Designing a minibinder against a Morganella superinfection exclusion protein

Our target is a superinfection exclusion protein from Morganella, possibly a single domain of it: MDNEIYRPKLQVWHIPQIPGKAFNVDVESVTEAVKVMETLAAYDQFQYDNNIKPDYSNMNGLNIFNEIDQEYYSWDAECDLFYTDSPKDFLSLLIENNMTEDEFNKNHPAHYDFMRTTSLK

Our starting binder has 70 residues: MKKLTLEFEKLKSPSGSSDRVRVTLFYDGEEYIYIFSEKQALAFKEFVLEYYGGDDDVDVDVNIRFKEEQ

Backbone model:
Amino acid sequence: MDNEIYRPKLQVWHIPQIPGKAFNVDVESVTEAVKVMETLAAYDQFQYDNNIKPDYSNMNGLNIFNEIDQEYYSWDAECDLFYTDSPKDFLSLLIENNMTEDEFNKNHPAHYDFMRTTSLK
Amino acid sequence: MKKLTLEFEKLKSPSGSSDRVRVTLFYDGEEYIYIFSEKQALAFKEFVLEYYGGDDDVDVDVNIRFKEEQ
């Protein structure tokens, strides 16, 4: 009941070319999400730079699964030190505040409770 | 000239906890649906306008639509 840290479902979405379908990747952390997002964007650039594809117009982001609504919502992070809706800026803010993602999750566990706790009452 | 249509529909969250915008992009006989926050939907709109704004063969049309409250 009281001993497990909630780990939300996180999913990167990446649109390699607009208009187009998003390519989705399940990830286990924001740190992993940023690595995936940067890798996918870098691969698009590589393909364009090497004439593998004629153009690209990419966009990506990170979603978090809301257990109450059973829908993916845009990920964000908030604590008393900062707010961000950018996974990349989150990692930079962690560094600026001498914090790891694991430390953030331990120090601000209630941040993710919002995505699994009903507020019907 | 091809027409690219963006339709925006603000969705209700049953939990009341987050904004969600359905963005429908119609282009060249295809339909693409995205679920974004309002901030992401605006960024996506600006990205589409910037990307296609220099293409004389594409006319971009933006429509904003909200469901009525019940």

The binder's helix lays F44 and F47 against the target's hydrophobic I18 and M59, while its strands meet the target's W13, I15 and the loop around P19. A serine-rich binder loop reaches the target's D69 and Y73, and binder K39 pairs with target D85.

Nothing here is measured: structures and outcomes alike come from a model. We compare each variant with the baseline, the best design so far.

Is P14Y+F36V+Y51T worth making? Probably not; binding is predicted to fall. In the baseline, binder P14 rests on target D69, F36 on target W13, and Y51 hydrogen-bonds to target Q17 and D55. The variant cannot be placed reliably. Shrinking two aromatic side chains may leave gaps, but we cannot single out a cause.

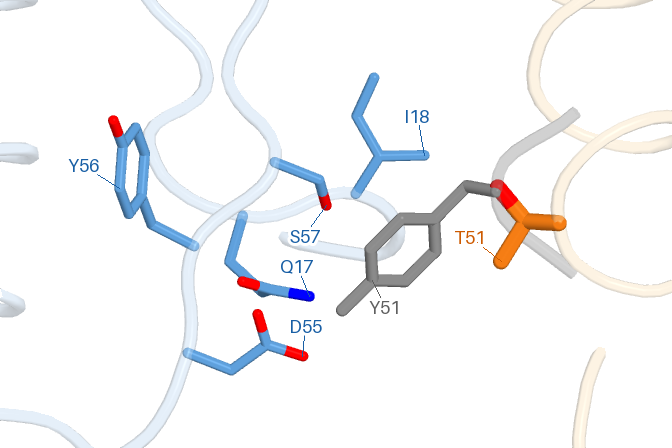
Y51T is shown with target Q17, I18, D55 and S57, the old side chain gray, the new one orange and the target's residues blue. Dashes in these pictures mark polar contacts in a single prediction; the description keeps to bonds found in a majority of the models.

Would S15D+F44V+F47Y be a step backward? Yes, predicted binding worsens. Binder S15 originally hydrogen-bonds to target D69, and both phenylalanines cover target I18 and M59. With no trustworthy structure for the variant, charge repulsion and poorer hydrophobic packing are only guesses.

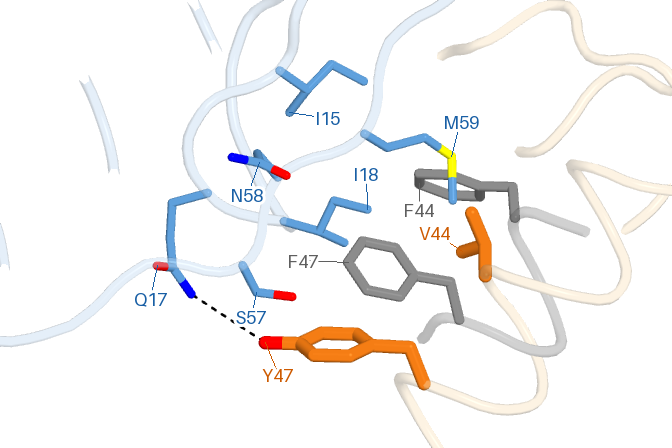
F47Y and F44V are shown with target I18, S57, N58 and M59.

How does Q40E change affinity for the target? It probably raises it, and this variant becomes the baseline. Glutamine and glutamate at this helix position both hydrogen-bond to target S74. Their shapes are similar, so the gain may come from the charged carboxylate being a stronger acceptor.

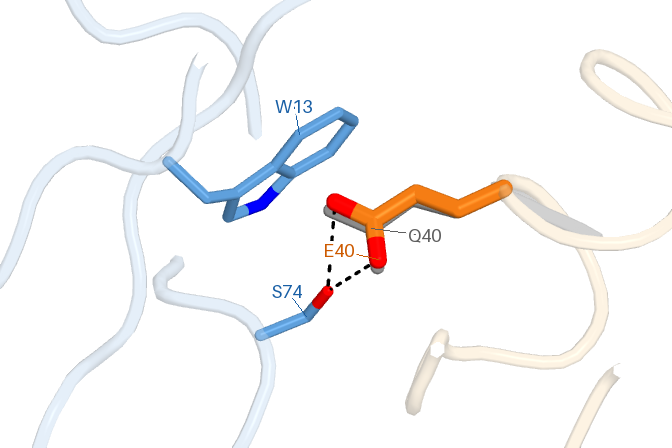
Q40E is shown with target W13 and S74.

As we decide what to keep, should S18K+Y27F bind worse than the baseline? No, it is predicted to bind better, and we keep both mutations. Binder loop position 18 trades contact with target Y73 for a salt bridge to target D76, while nearby S15 and S17 gain contacts with target I68 and Y73, respectively. Either ring at binder position 27 lies against target P19. The new charge pair is a plausible explanation, though neither mutation is tested alone.

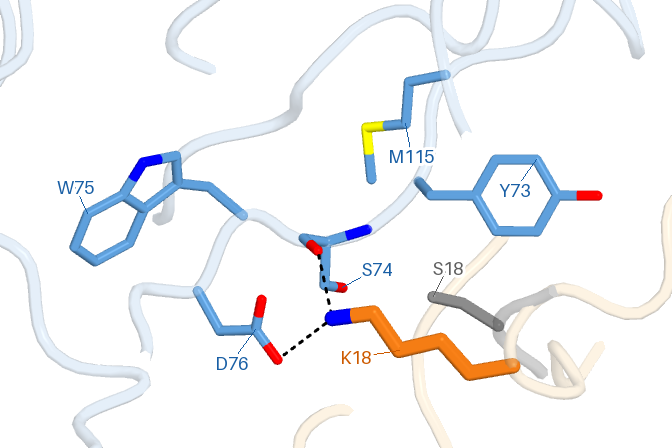
S18K is shown with target Y73, S74 and D76.

Does A43M cost us anything in binding? No, predicted binding holds, but without a gain the baseline stays. Alanine on the binder's helix only grazes target M59, and the longer methionine does no more. Binder E40 picks up contact with target W13, to no evident benefit.

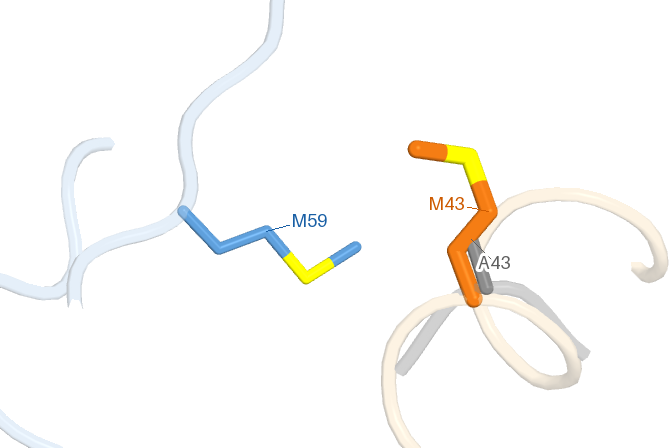
A43M is shown with target M59.

Is R20K+Y32G+F47Y a neutral change? No, the model finds it detrimental. Binder K20 preserves arginine's salt bridge to target E71, and Y47 gives up target M59 while hydrogen-bonding to the backbone of target N58. Glycine at binder position 32 removes the ring covering target P19 and G20 and may loosen its strand. Any of these could contribute.

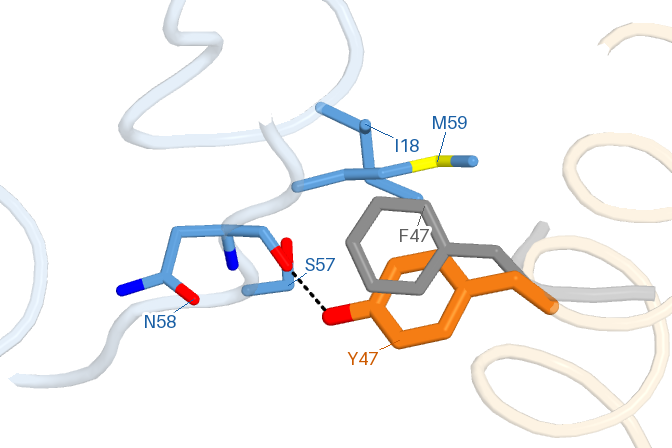
F47Y is shown with target I18, S57, N58 and M59.

What about Y51K, is it worth it? Not for binding; no change is expected, and we leave it aside. The binder's tyrosine hydrogen-bonds to target Q17 and D55, whereas lysine bonds to target S57 and the I18 backbone. Binder Y52 loses its own bond to that backbone, and F47 slips off target N58 and M59, so gains and losses may cancel.

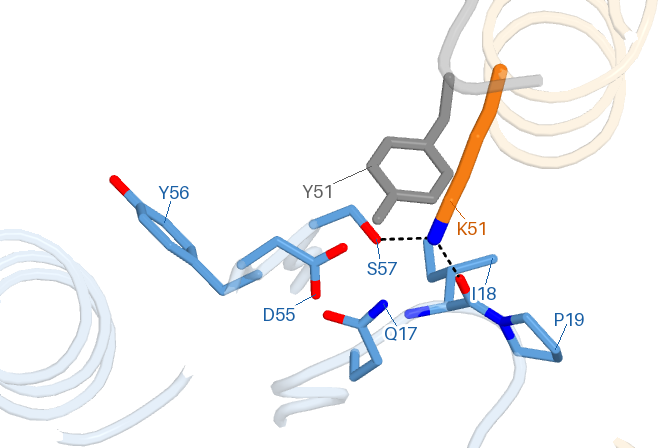
Y51K is shown with target Q17, I18, D55 and S57.

Would F47K+E50A+Y51K set this binder back? No, it is a predicted step forward, and our new baseline. Binder K47 retains phenylalanine's contacts with target I18, N58 and M59 and adds a hydrogen bond to the N58 backbone. Lysine can do both because its charged tip sits on a long hydrocarbon chain. Binder K51 again bonds to the backbone of target I18, while position 50 has no lasting contact before or after. Since Y51K alone is neutral, the gain seems to need one or both of its companions, perhaps partly by making the helix more positive near an acidic target.

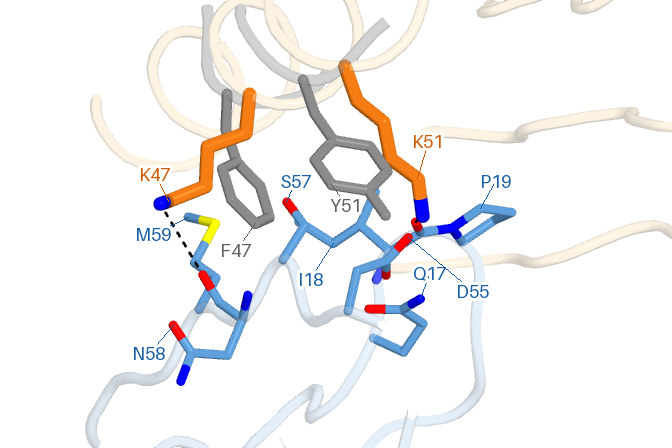
F47K and Y51K are shown with target I18, D55, N58 and M59.

How does S37N+K67E+E69N change affinity? It probably leaves it unchanged, so the baseline stands. Binder loop position 37 hydrogen-bonds to target S74 as either serine or asparagine. Positions 67 and 69, in the binder's tail, never settle against the target.

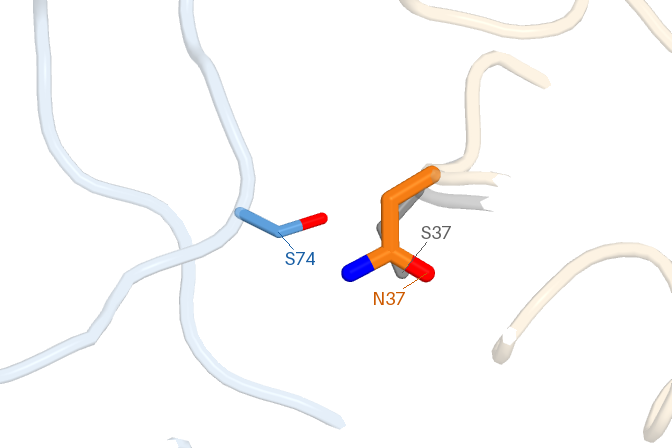
S37N is shown with target S74.

Should we expect R20F+F44Q+Y52A to bind worse than the baseline? Yes, far worse by prediction. Binder F20 still touches target Y73 but cannot make arginine's salt bridge to target E71. Binder Q44 puts a polar amide against target I18 and M59, and A52 no longer reaches target P19. The whole binder shifts, and its S13 lets go of target D69 and Y73. The damage may well be shared among the mutations.

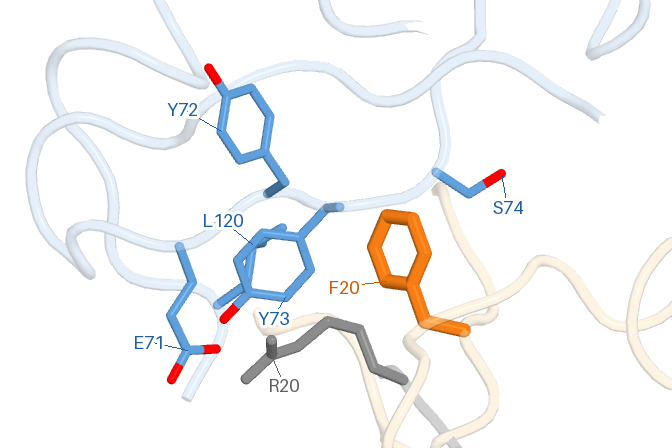
R20F is shown with target E71, Y73, S74 and L120.

Does F8L+S17G+F44L cost us any binding? No cost is predicted, and no gain to carry forward. Binder L44 covers target I18 and M59 as phenylalanine does, suggesting that this patch does not require a ring. Binder G17 gives up serine's contacts with target N66 and Y73, and position 8 stays out of the interface.

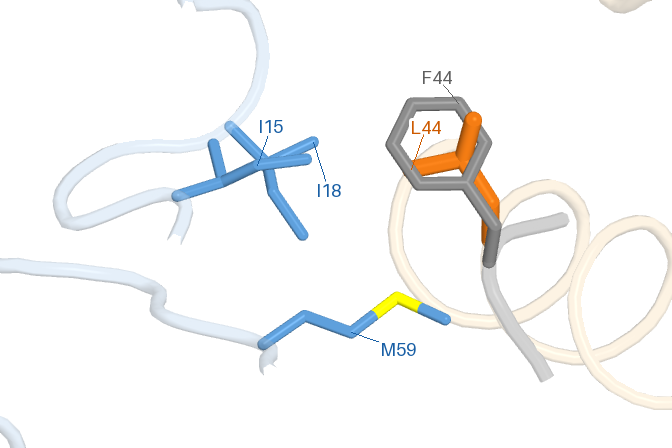
F44L is shown with target I15, I18 and M59.

Is S37N alone neutral as far as binding goes? Yes, the model calls it neutral, and we keep serine. The hydrogen bond to target S74 comes from the binder's backbone, which either residue can supply. Asparagine's extra contact there apparently adds little.

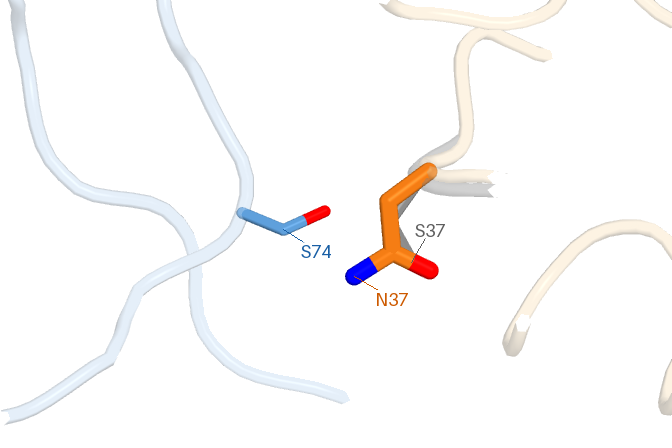
S37N is shown beside target S74.

Is Y34Q worth a place in the binder? Probably not; weaker binding is predicted. From the binder's third strand, tyrosine lays its ring on target I15 and hydrogen-bonds to the backbone of target G20. Glutamine only brushes this surface and loses the bond. Because the mutation comes alone, we have good reason to think tyrosine's reach and shape matter here.

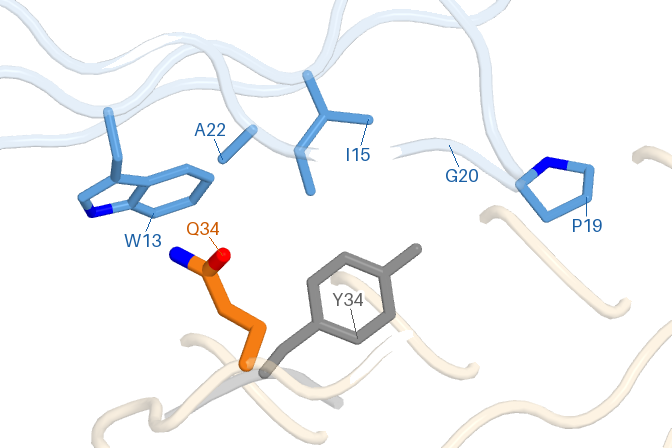
Y34Q is shown with target W13, I15, G20 and A22.

Would R20D+K39T+K51D be a step backward? Yes, computed binding worsens. Binder positions 20 and 39 lose their salt bridges to target E71 and D85, hydrogen-bonding instead to target S74 and D85. Binder position 51 switches from the target's I18 backbone to its S57. Removing positive charges and adding negative ones likely suits this acidic surface poorly.

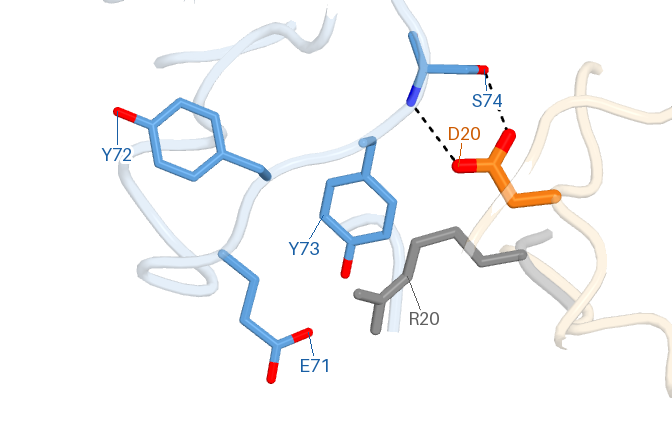
R20D is shown with target E71, Y73 and S74.

What does S15K do to affinity? It probably leaves it unchanged, and the baseline stays. The binder's serine touches target I68 and hydrogen-bonds to target D69, whereas lysine merely skims target L120. Binder S13 also loses its hold on target D69 and Y73. The contacts do not explain why these losses are tolerated.

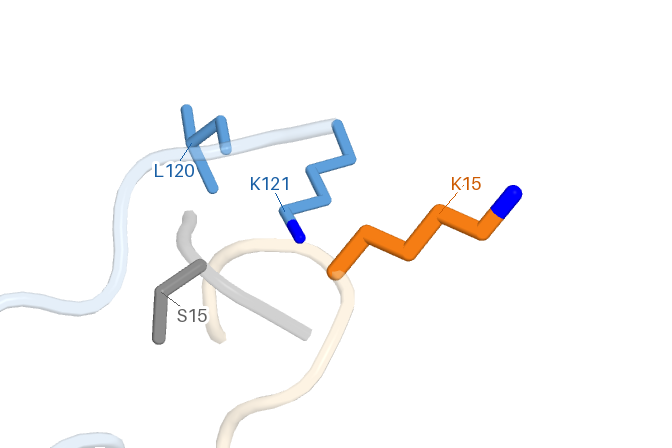
S15K is shown with target L120 and K121, the old binder laid onto the new pose.

In choosing what to keep, should we expect S15Y+S37Q+K39R to bind worse than the baseline? Yes, it is predicted to be worse. Binder Y15 rests on target I68, D69 and F114 without serine's hydrogen bonds, and Q37 touches target S74 without bonding to it. Binder R39 keeps the salt bridge to target D85. Binder S13 comes away too, but it also does so harmlessly with S15K, so that alone is an unlikely cause.

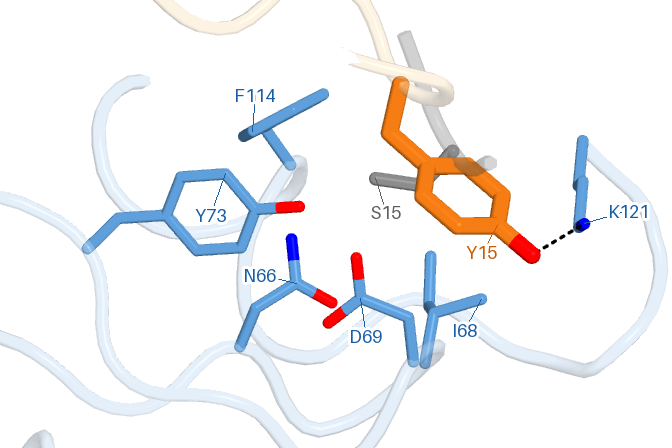
S15Y is shown with target I68, D69, Y73 and F114.

The best design overall carries S18K+Y27F+Q40E+F47K+E50A+Y51K. It has a confidently modelled interface and is predicted to bind far better than the start: MKKLTLEFEKLKSPSGSKDRVRVTLFFDGEEYIYIFSEKEALAFKEKVLAKYGGDDDVDVDVNIRFKEEQ

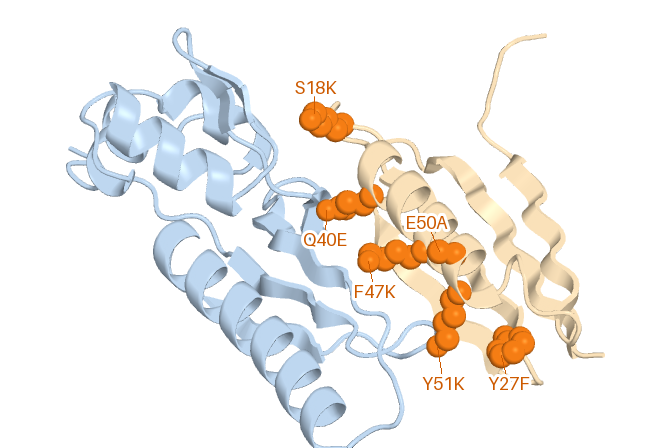
The final complex is shown with the target pale blue, the binder pale orange and side chains that differ from the start as orange spheres.

So what does this target want from a binder? The predictions favor positive side chains facing its acidic residues: binder K18, R20 and K39 opposite target D76, E71 and D85. Placement matters, since glutamate is preferred to glutamine at binder position 40, beside target S74. They favor tyrosine at binder position 34, spanning target I15 and G20, and the best design also keeps F36 on target W13, with Y32 and Y52 on target P19. Around target I18 and M59, they favor phenylalanine or leucine at binder position 44, and lysines at 47 and 51 that reach the target's backbone, together with A50.

The predictions argue against glutamine at binder position 34 and, less certainly because those mutations come in groups, against stripping the aromatic cover from target P19 or breaking the salt bridges. They offer no reward for methionine at binder position 43 or for the changes tried in its tail.